# Nanobody variants against a DUF3168 domain-containing protein

The target is a DUF3168 domain-containing protein from Armatimonadota.

Target sequence: MPVETLAAARWLYNVLTTDSQLAALCGSRVFQYRVPASEAFPVVVFQMQAASLDLRADNRRVASKASYACKAIRKGNDFVSLAPIARRIDALLEMQSGTNQDGVVATCTRDFPLEYLERTDEGDDYAHLGGVYRLLIVGA

Starting nanobody, numbered sequentially rather than by an antibody scheme: QVQLQESGGGLVQAGGSLRLSCAASGNISSNDYMGWYRQAPGKEREFVAAIVRRGILLYADSVKGRFTISRDNAKNTVYLQMNSLKPEDTAVYYCASGFDDYWGQGTQVTVSS

This is the structural model for those sequences.
């Protein structure tokens, strides 16, 4: 796993799991990529959407840009109830920064919103609400 | 929609100084990413310096100690102070914002020996 991917994932997980307002809304149920089958809802999921694009100078990587989806998910067709969670996610991520042992997230900016209804093969609906965020990452 | 306009380029002797400016108009947050890139003839565009919200500054190693990036939030303008210029710094300098979604037209910097 690239160091910049670790820095981004660690920052996202930490920011989303340590906020008391978000915890009050979704119980700190934050997952990367997959939600456990028996998990209670609502949950927050983040996942990388695109390969990082390097900023290069002097034949070296200076920083990387990565794209992450970050969204709240609830059973059923209920986007209205997700809105407070999606707003809090955006407040925690938009134009924010942070340092961890794997590197620096220099800034994080929402590229565009995400809103869609997922239907499983069994006919169950899941509402998704959030955004795609671009991160500028400097390795440790 | 964002428009960027660079200024301050020109011809200077090695060891001299120039100050580039990048004025932004439109819907740019004063706390967003703004950066400078350069492209010499026949070479790929490369990163020079950037300033992001919270005051994080990034520099390419070849310009550290010689170049200083700064921002005037009231004017929505980013500056690149270039000191101790070398012939290797000769390039078109571009301003970019919004994670490089928006680019200026570029300003020529030529450093003579």
């Amino acid at each position: 796993m690239p160091v910049e991917t670790l820095a981004a994932a660690r920052w996202l997980y930490n920011v989303l799991t340590t906020d008391s307002q978000l915890a009050a809304l979704c119980g700190s149920r934050v997952f990367q990529y997959r939600v456990p089958a028996s998990e209670a809802f609502p949950v927050v999921v983040f996942q990388m959407q695109a390969a990082s694009l390097d900023l290069r100078a002097d034949n070296r990587r200076v920083a990387s840009k990565a794209s992450y989806a970050c969204k709240a998910i609830r059973k059923g067709n209920d986007f209205v109830s997700l809105a407070p969670i999606a707003r809090r996610i955006d407040a925690l991520l938009e134009m924010q920064s942070g340092t961890n042992q794997d590197g620096v997230v220099a800034t994080c900016t929402r590229d565009f919103p995400l809103e869609y209804l997922e239907r499983t093969d069994e006919g169950d609906d899941y509402a998704h609400l959030g955004g795609v965020y671009r991160l500028l990452i400097v390795g440790a | 929609q964002v428009q960027l306009q660079e200024s301050g380029g020109g011809l200077v002797q090695a060891g001299g100084s120039l100050r580039l400016s990048c004025a932004a108009s439109g819907n740019i947050s004063s706390n967003d990413y703004m950066g400078w890139y350069r492209q010499a003839p026949g070479k790929e565009r490369e990163f020079v310096a950037a300033i992001v919200r919270r005051g994080i500054l990034l520099y390419a190693d070849s310009v550290k100690g010689r170049f200083t990036i700064s921002r005037d939030n009231a004017k929505n303008t980013v500056y690149l102070q270039m000191n101790s210029l070398k012939p290797e710094d000769t390039a078109v300098y571009y301003c970019a914002s919004g994670f490089d979604d928006y680019w200026g037209q570029g300003t020529q910097v030529t450093v003579s020996s």

All structures and binding effects described here are computed predictions, and none has been measured.

1. Checked in silico, D101W in the binder's CDR3 looks like a downgrade. D101 forms a salt bridge with target R134, whereas the tryptophan variant cannot be placed on the target with confidence. Trading a complementary charge for a bulky neutral ring is the likely cost. The starting sequence remains the working design.

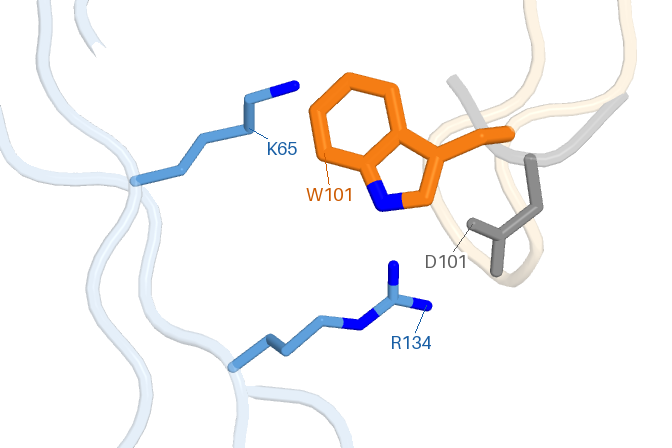
D101W laid onto the earlier design's pose near target K65 and R134, with the old side chain in gray, the new one in orange and target residues in blue. Dashes in these pictures mark polar contacts in a single prediction; the description keeps to bonds found in a majority of the models.

2. D100Y, placed in the working design, shifts predicted binding unfavorably. This CDR3 aspartate pairs with target K65, and with tyrosine no reliable binding mode emerges. A neutral ring cannot replace the salt bridge, which suggests that charge matters here too. D100 stays.

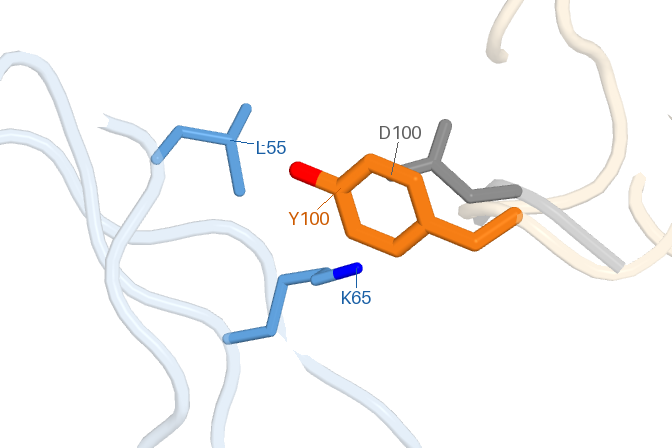
D100Y laid onto the earlier design's pose, with target L55 and K65.

3. With N31I+D32P in CDR1, the binder's modelled hold on the target tightens. Position 31 only grazes target M95, before and after. D32 makes marginal contact with target M95 and T109, while P32 rests against target M95 and T107. Proline's nonpolar ring plausibly suits this surface better than a carboxylate, but neither substitution is tested alone. Both enter the working design.

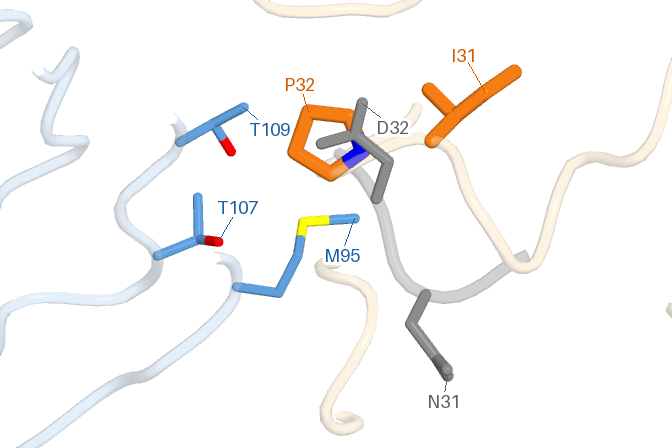
N31I+D32P, with target M95, T107 and T109.

4. In silico, Y59F in CDR2 looks like a wash. Either ring only brushes target V62, so the hydroxyl seems to contribute little. Elsewhere, a hydrogen bond from binder R54 to target S97 disappears at no evident cost. The working design keeps Y59.

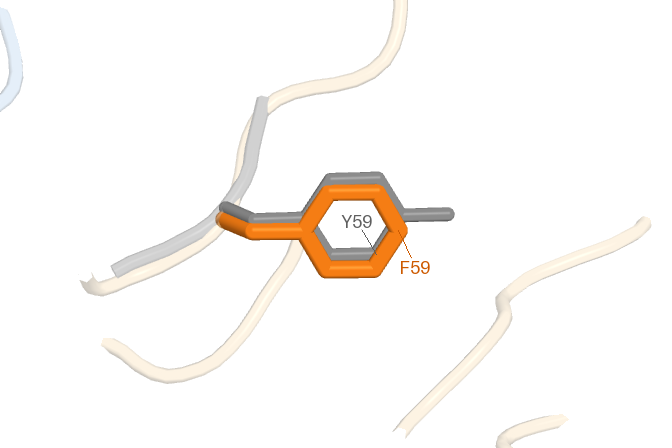
Y59F, with no target residue close enough to be drawn.

5. Introducing R53N into CDR2 shifts predicted binding favorably. The arginine simply lies against target M95. Asparagine keeps that contact and adds hydrogen bonds to the target's M95 backbone and to its T107, so the short amide appears well matched to these nearby polar groups. The gain comes even though binder P32 loses its packing with target M95 and binder R54 its hydrogen bond to target S97. N53 is carried forward.

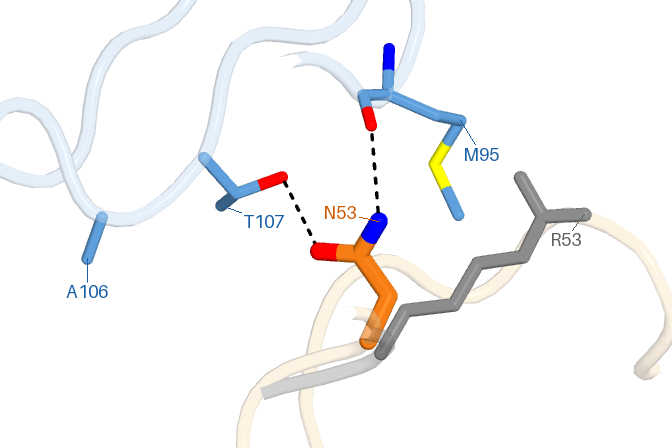
R53N, with target M95, A106 and T107.

6. With F99E in CDR3, the predicted hold loosens sharply. F99 lies across the target's strands, touching K65, T107, T109, R134, L135 and L136, and the glutamate variant has no dependable placement. An acid might seem suited to the lysine and arginine, but it probably cannot replace the ring's broad packing. F99 stays.

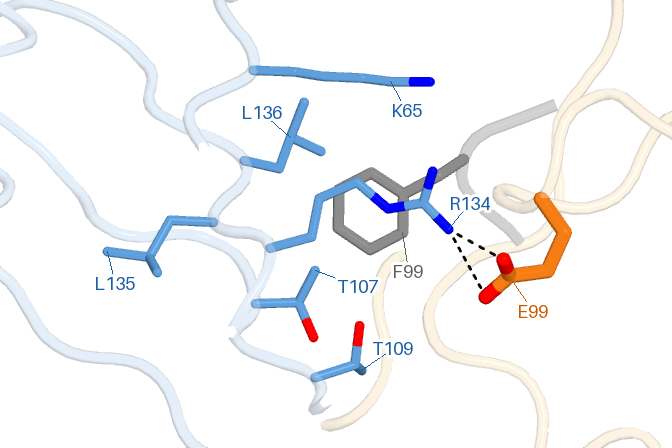
F99E, with target K65, T107, T109, R134, L135 and L136.

7. Evaluated computationally, F99D looks like a major downgrade. The extensive contacts of the binder's phenylalanine again give way to an uncertain complex. Aspartate offers even less nonpolar surface than glutamate, and the two results suggest that this site needs packing more than extra negative charge. The working design is unchanged.

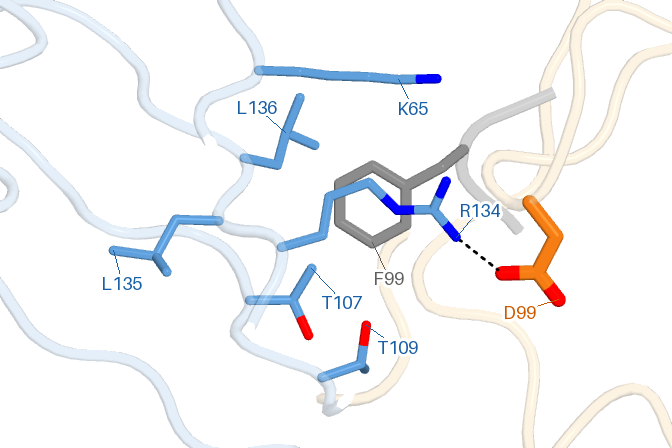
F99D, with target K65, T107, T109, R134, L135 and L136.

8. N53L, placed in the working design's CDR2, weakens predicted binding. Leucine still touches target M95, but its side chain cannot make asparagine's hydrogen bonds to that residue's backbone and to target T107. It seems to give up those bonds and bring nothing in return. N53 is retained.

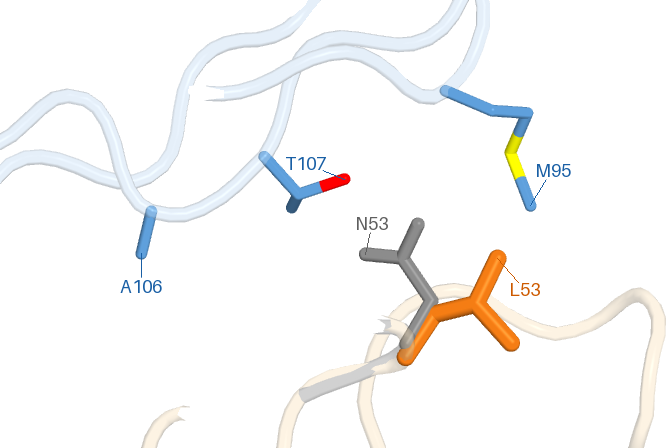
N53L, with target M95, A106 and T107.

9. With V52T in CDR2, the computed hold tightens greatly. Threonine has nearly the shape of valine and preserves its packing against target A106 and T107, while adding a hydrogen bond to the A106 backbone. Gaining a polar contact without disturbing the fit is the likely benefit. Elsewhere, binder P32, Y33 and E46 gain contacts with target M95, T107 and A57, respectively, while binder D61 and S62 lose backbone hydrogen bonds to target D58. T52 joins the working design.

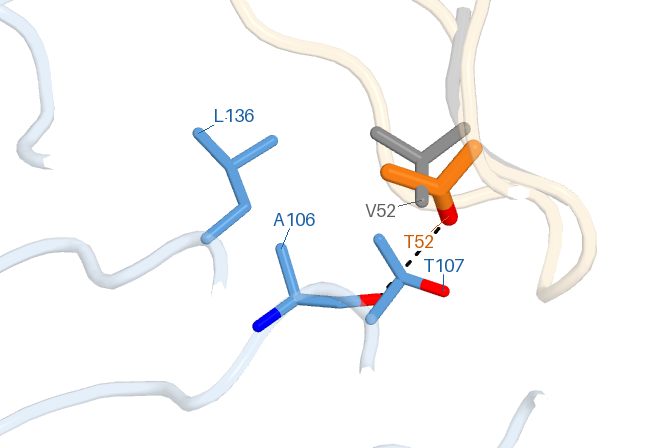
V52T, with target A106, T107 and L136.

10. Checked in silico, N53H+R54G in CDR2 looks like a severe downgrade. H53 stays against target M95 but makes neither of asparagine's hydrogen bonds. R54 lies along target Q96 and S97, whereas glycine scarcely reaches S97. Binder T52 also loses its bond to the target's A106 backbone. The damage seems spread across the loop and cannot be assigned to one substitution, and neither is kept.

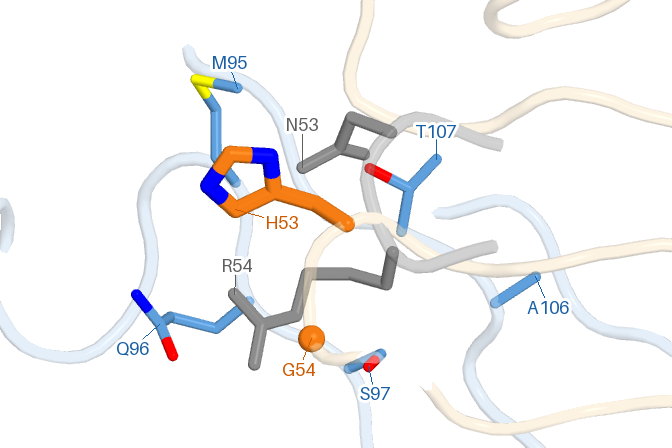
N53H+R54G, with target M95, Q96, S97, A106 and T107.

11. Putting P32Q+I56P into the working design shifts predicted binding strongly for the worse. Beforehand, P32 in CDR1 contacts target M95, T107 and T109, and I56 in CDR2 contacts target A106. The variant's position on the target is too uncertain to read new contacts from. Glutamine may fit less snugly, or the new proline may distort CDR2, but the effects cannot be separated. Both are dropped.

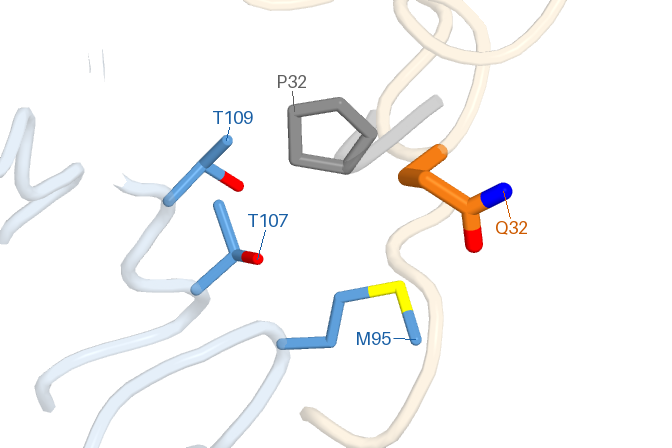
P32Q, with target M95, T107 and T109.

12. With D100T+D101K in CDR3, the modelled hold becomes far looser. The aspartates form salt bridges with target K65 and R134, and the variant yields no trustworthy complex. Threonine removes one negative charge and lysine reverses the other, plausibly turning attraction to this basic patch into repulsion. Both aspartates stay.

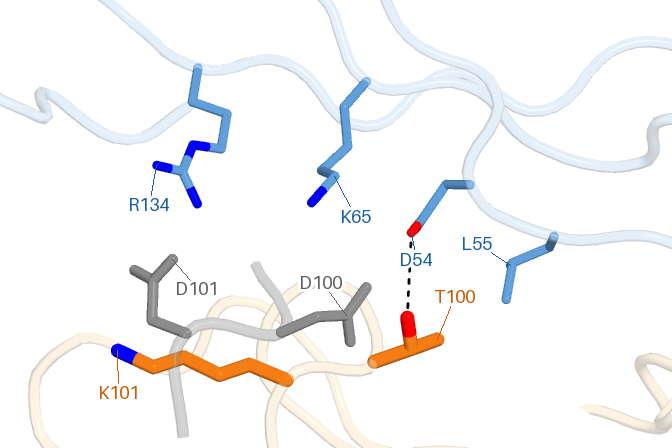
D100T+D101K, with target D54, L55, K65 and R134.

13. By computation, P32E+N53L in CDR1 and CDR2 looks like a large downgrade. E32 still meets target M95 and T107 and hydrogen-bonds to T107, but loses proline's contact with target T109. L53 lacks asparagine's hydrogen bonds and only skims target M95. Binder T52 loses its bond to the target's A106 backbone, and binder Y33 and E46 lose packing with target T107 and A57. New contacts from binder I28 to target M95 and from binder S62 to target D58 apparently do not compensate. Neither substitution is adopted.

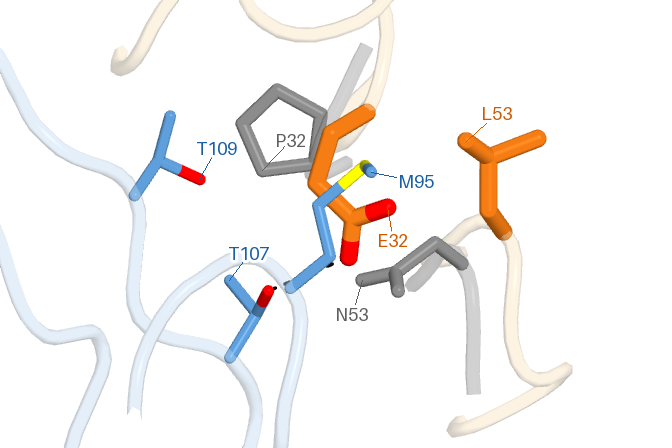
P32E+N53L, with target M95, T107 and T109.

14. N53Y, placed in the working design's CDR2, leaves predicted binding about where it was. Tyrosine keeps the contact with target M95 but not asparagine's hydrogen bonds. Binder R54 now hydrogen-bonds to the target's M95 backbone and Q96, and binder P32 trades its packing against target T107 for a backbone hydrogen bond to it. These neighbors may make up for what position 53 loses. With no clear gain, N53 stays.

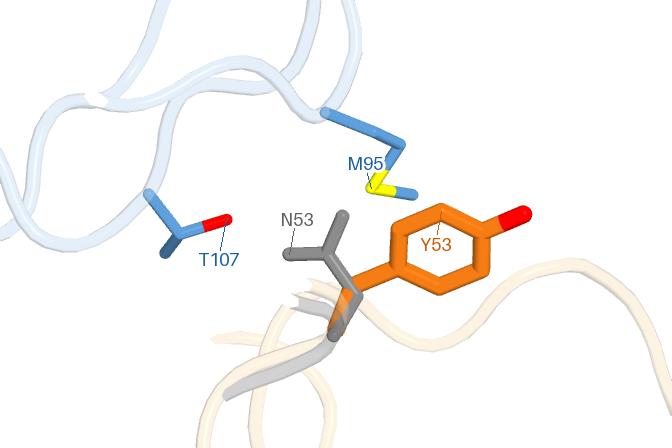
N53Y, with target M95 and T107.

15. With F99Y in CDR3, the binder's predicted hold loosens. Tyrosine keeps the contacts with target K65, R134, L135 and L136 and adds a hydrogen bond to the R134 backbone. However, it no longer lies against target T107 and T109, and binder Y33 also loses its T107 contact. Accommodating the hydroxyl seems to cost more in packing than the bond returns, so F99 is retained.

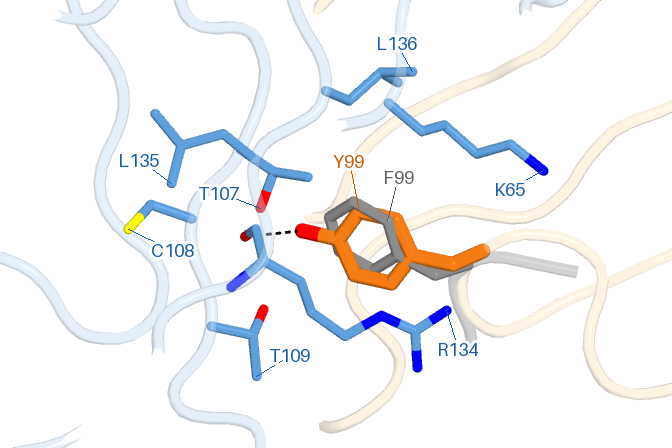
F99Y, with target K65, T107, C108, T109, R134, L135 and L136.

The best design overall carries N31I+D32P+V52T+R53N. It is predicted to bind far better than the starting nanobody, and its interface is modelled with confidence.

Final sequence: QVQLQESGGGLVQAGGSLRLSCAASGNISSIPYMGWYRQAPGKEREFVAAITNRGILLYADSVKGRFTISRDNAKNTVYLQMNSLKPEDTAVYYCASGFDDYWGQGTQVTVSS

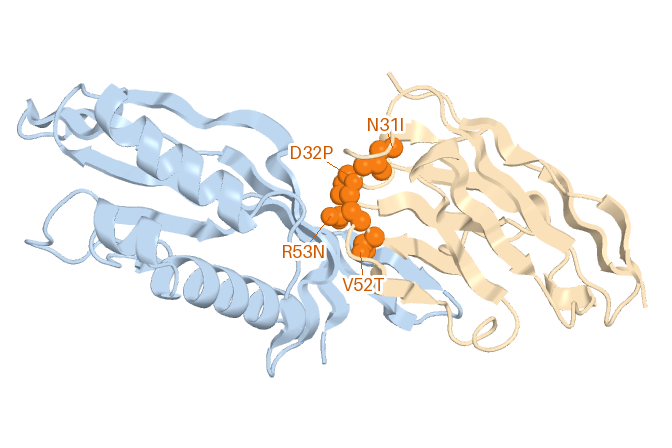
The whole final complex, with the target in pale blue, the binder in pale orange and the side chains that differ from the start as orange spheres.

Against this target, the predictions favor a CDR3 with phenylalanine at 99, covering the target's strands around T107, T109 and R134 to L136, and aspartates at 100 and 101, pairing with target K65 and R134. Around target M95, A106 and T107, they favor compact binder side chains: threonine at 52 and asparagine at 53, which both pack and hydrogen-bond to the target's backbone, and proline at 32, whose gain is seen together with I31. Tyrosine serves about equally well at 53, as does phenylalanine at the peripheral position 59. The modelled interface also includes binder F47 against target L55, R56 and V62, and binder D61 paired with target R60, though no variant tests these framework residues.

The predictions argue against an acid or even an added hydroxyl at binder position 99, loss of the negative charge at 100 or 101, and leucine or arginine at 53. They also strongly disfavor N53H+R54G, P32Q+I56P and P32E+N53L, each judged as a pair.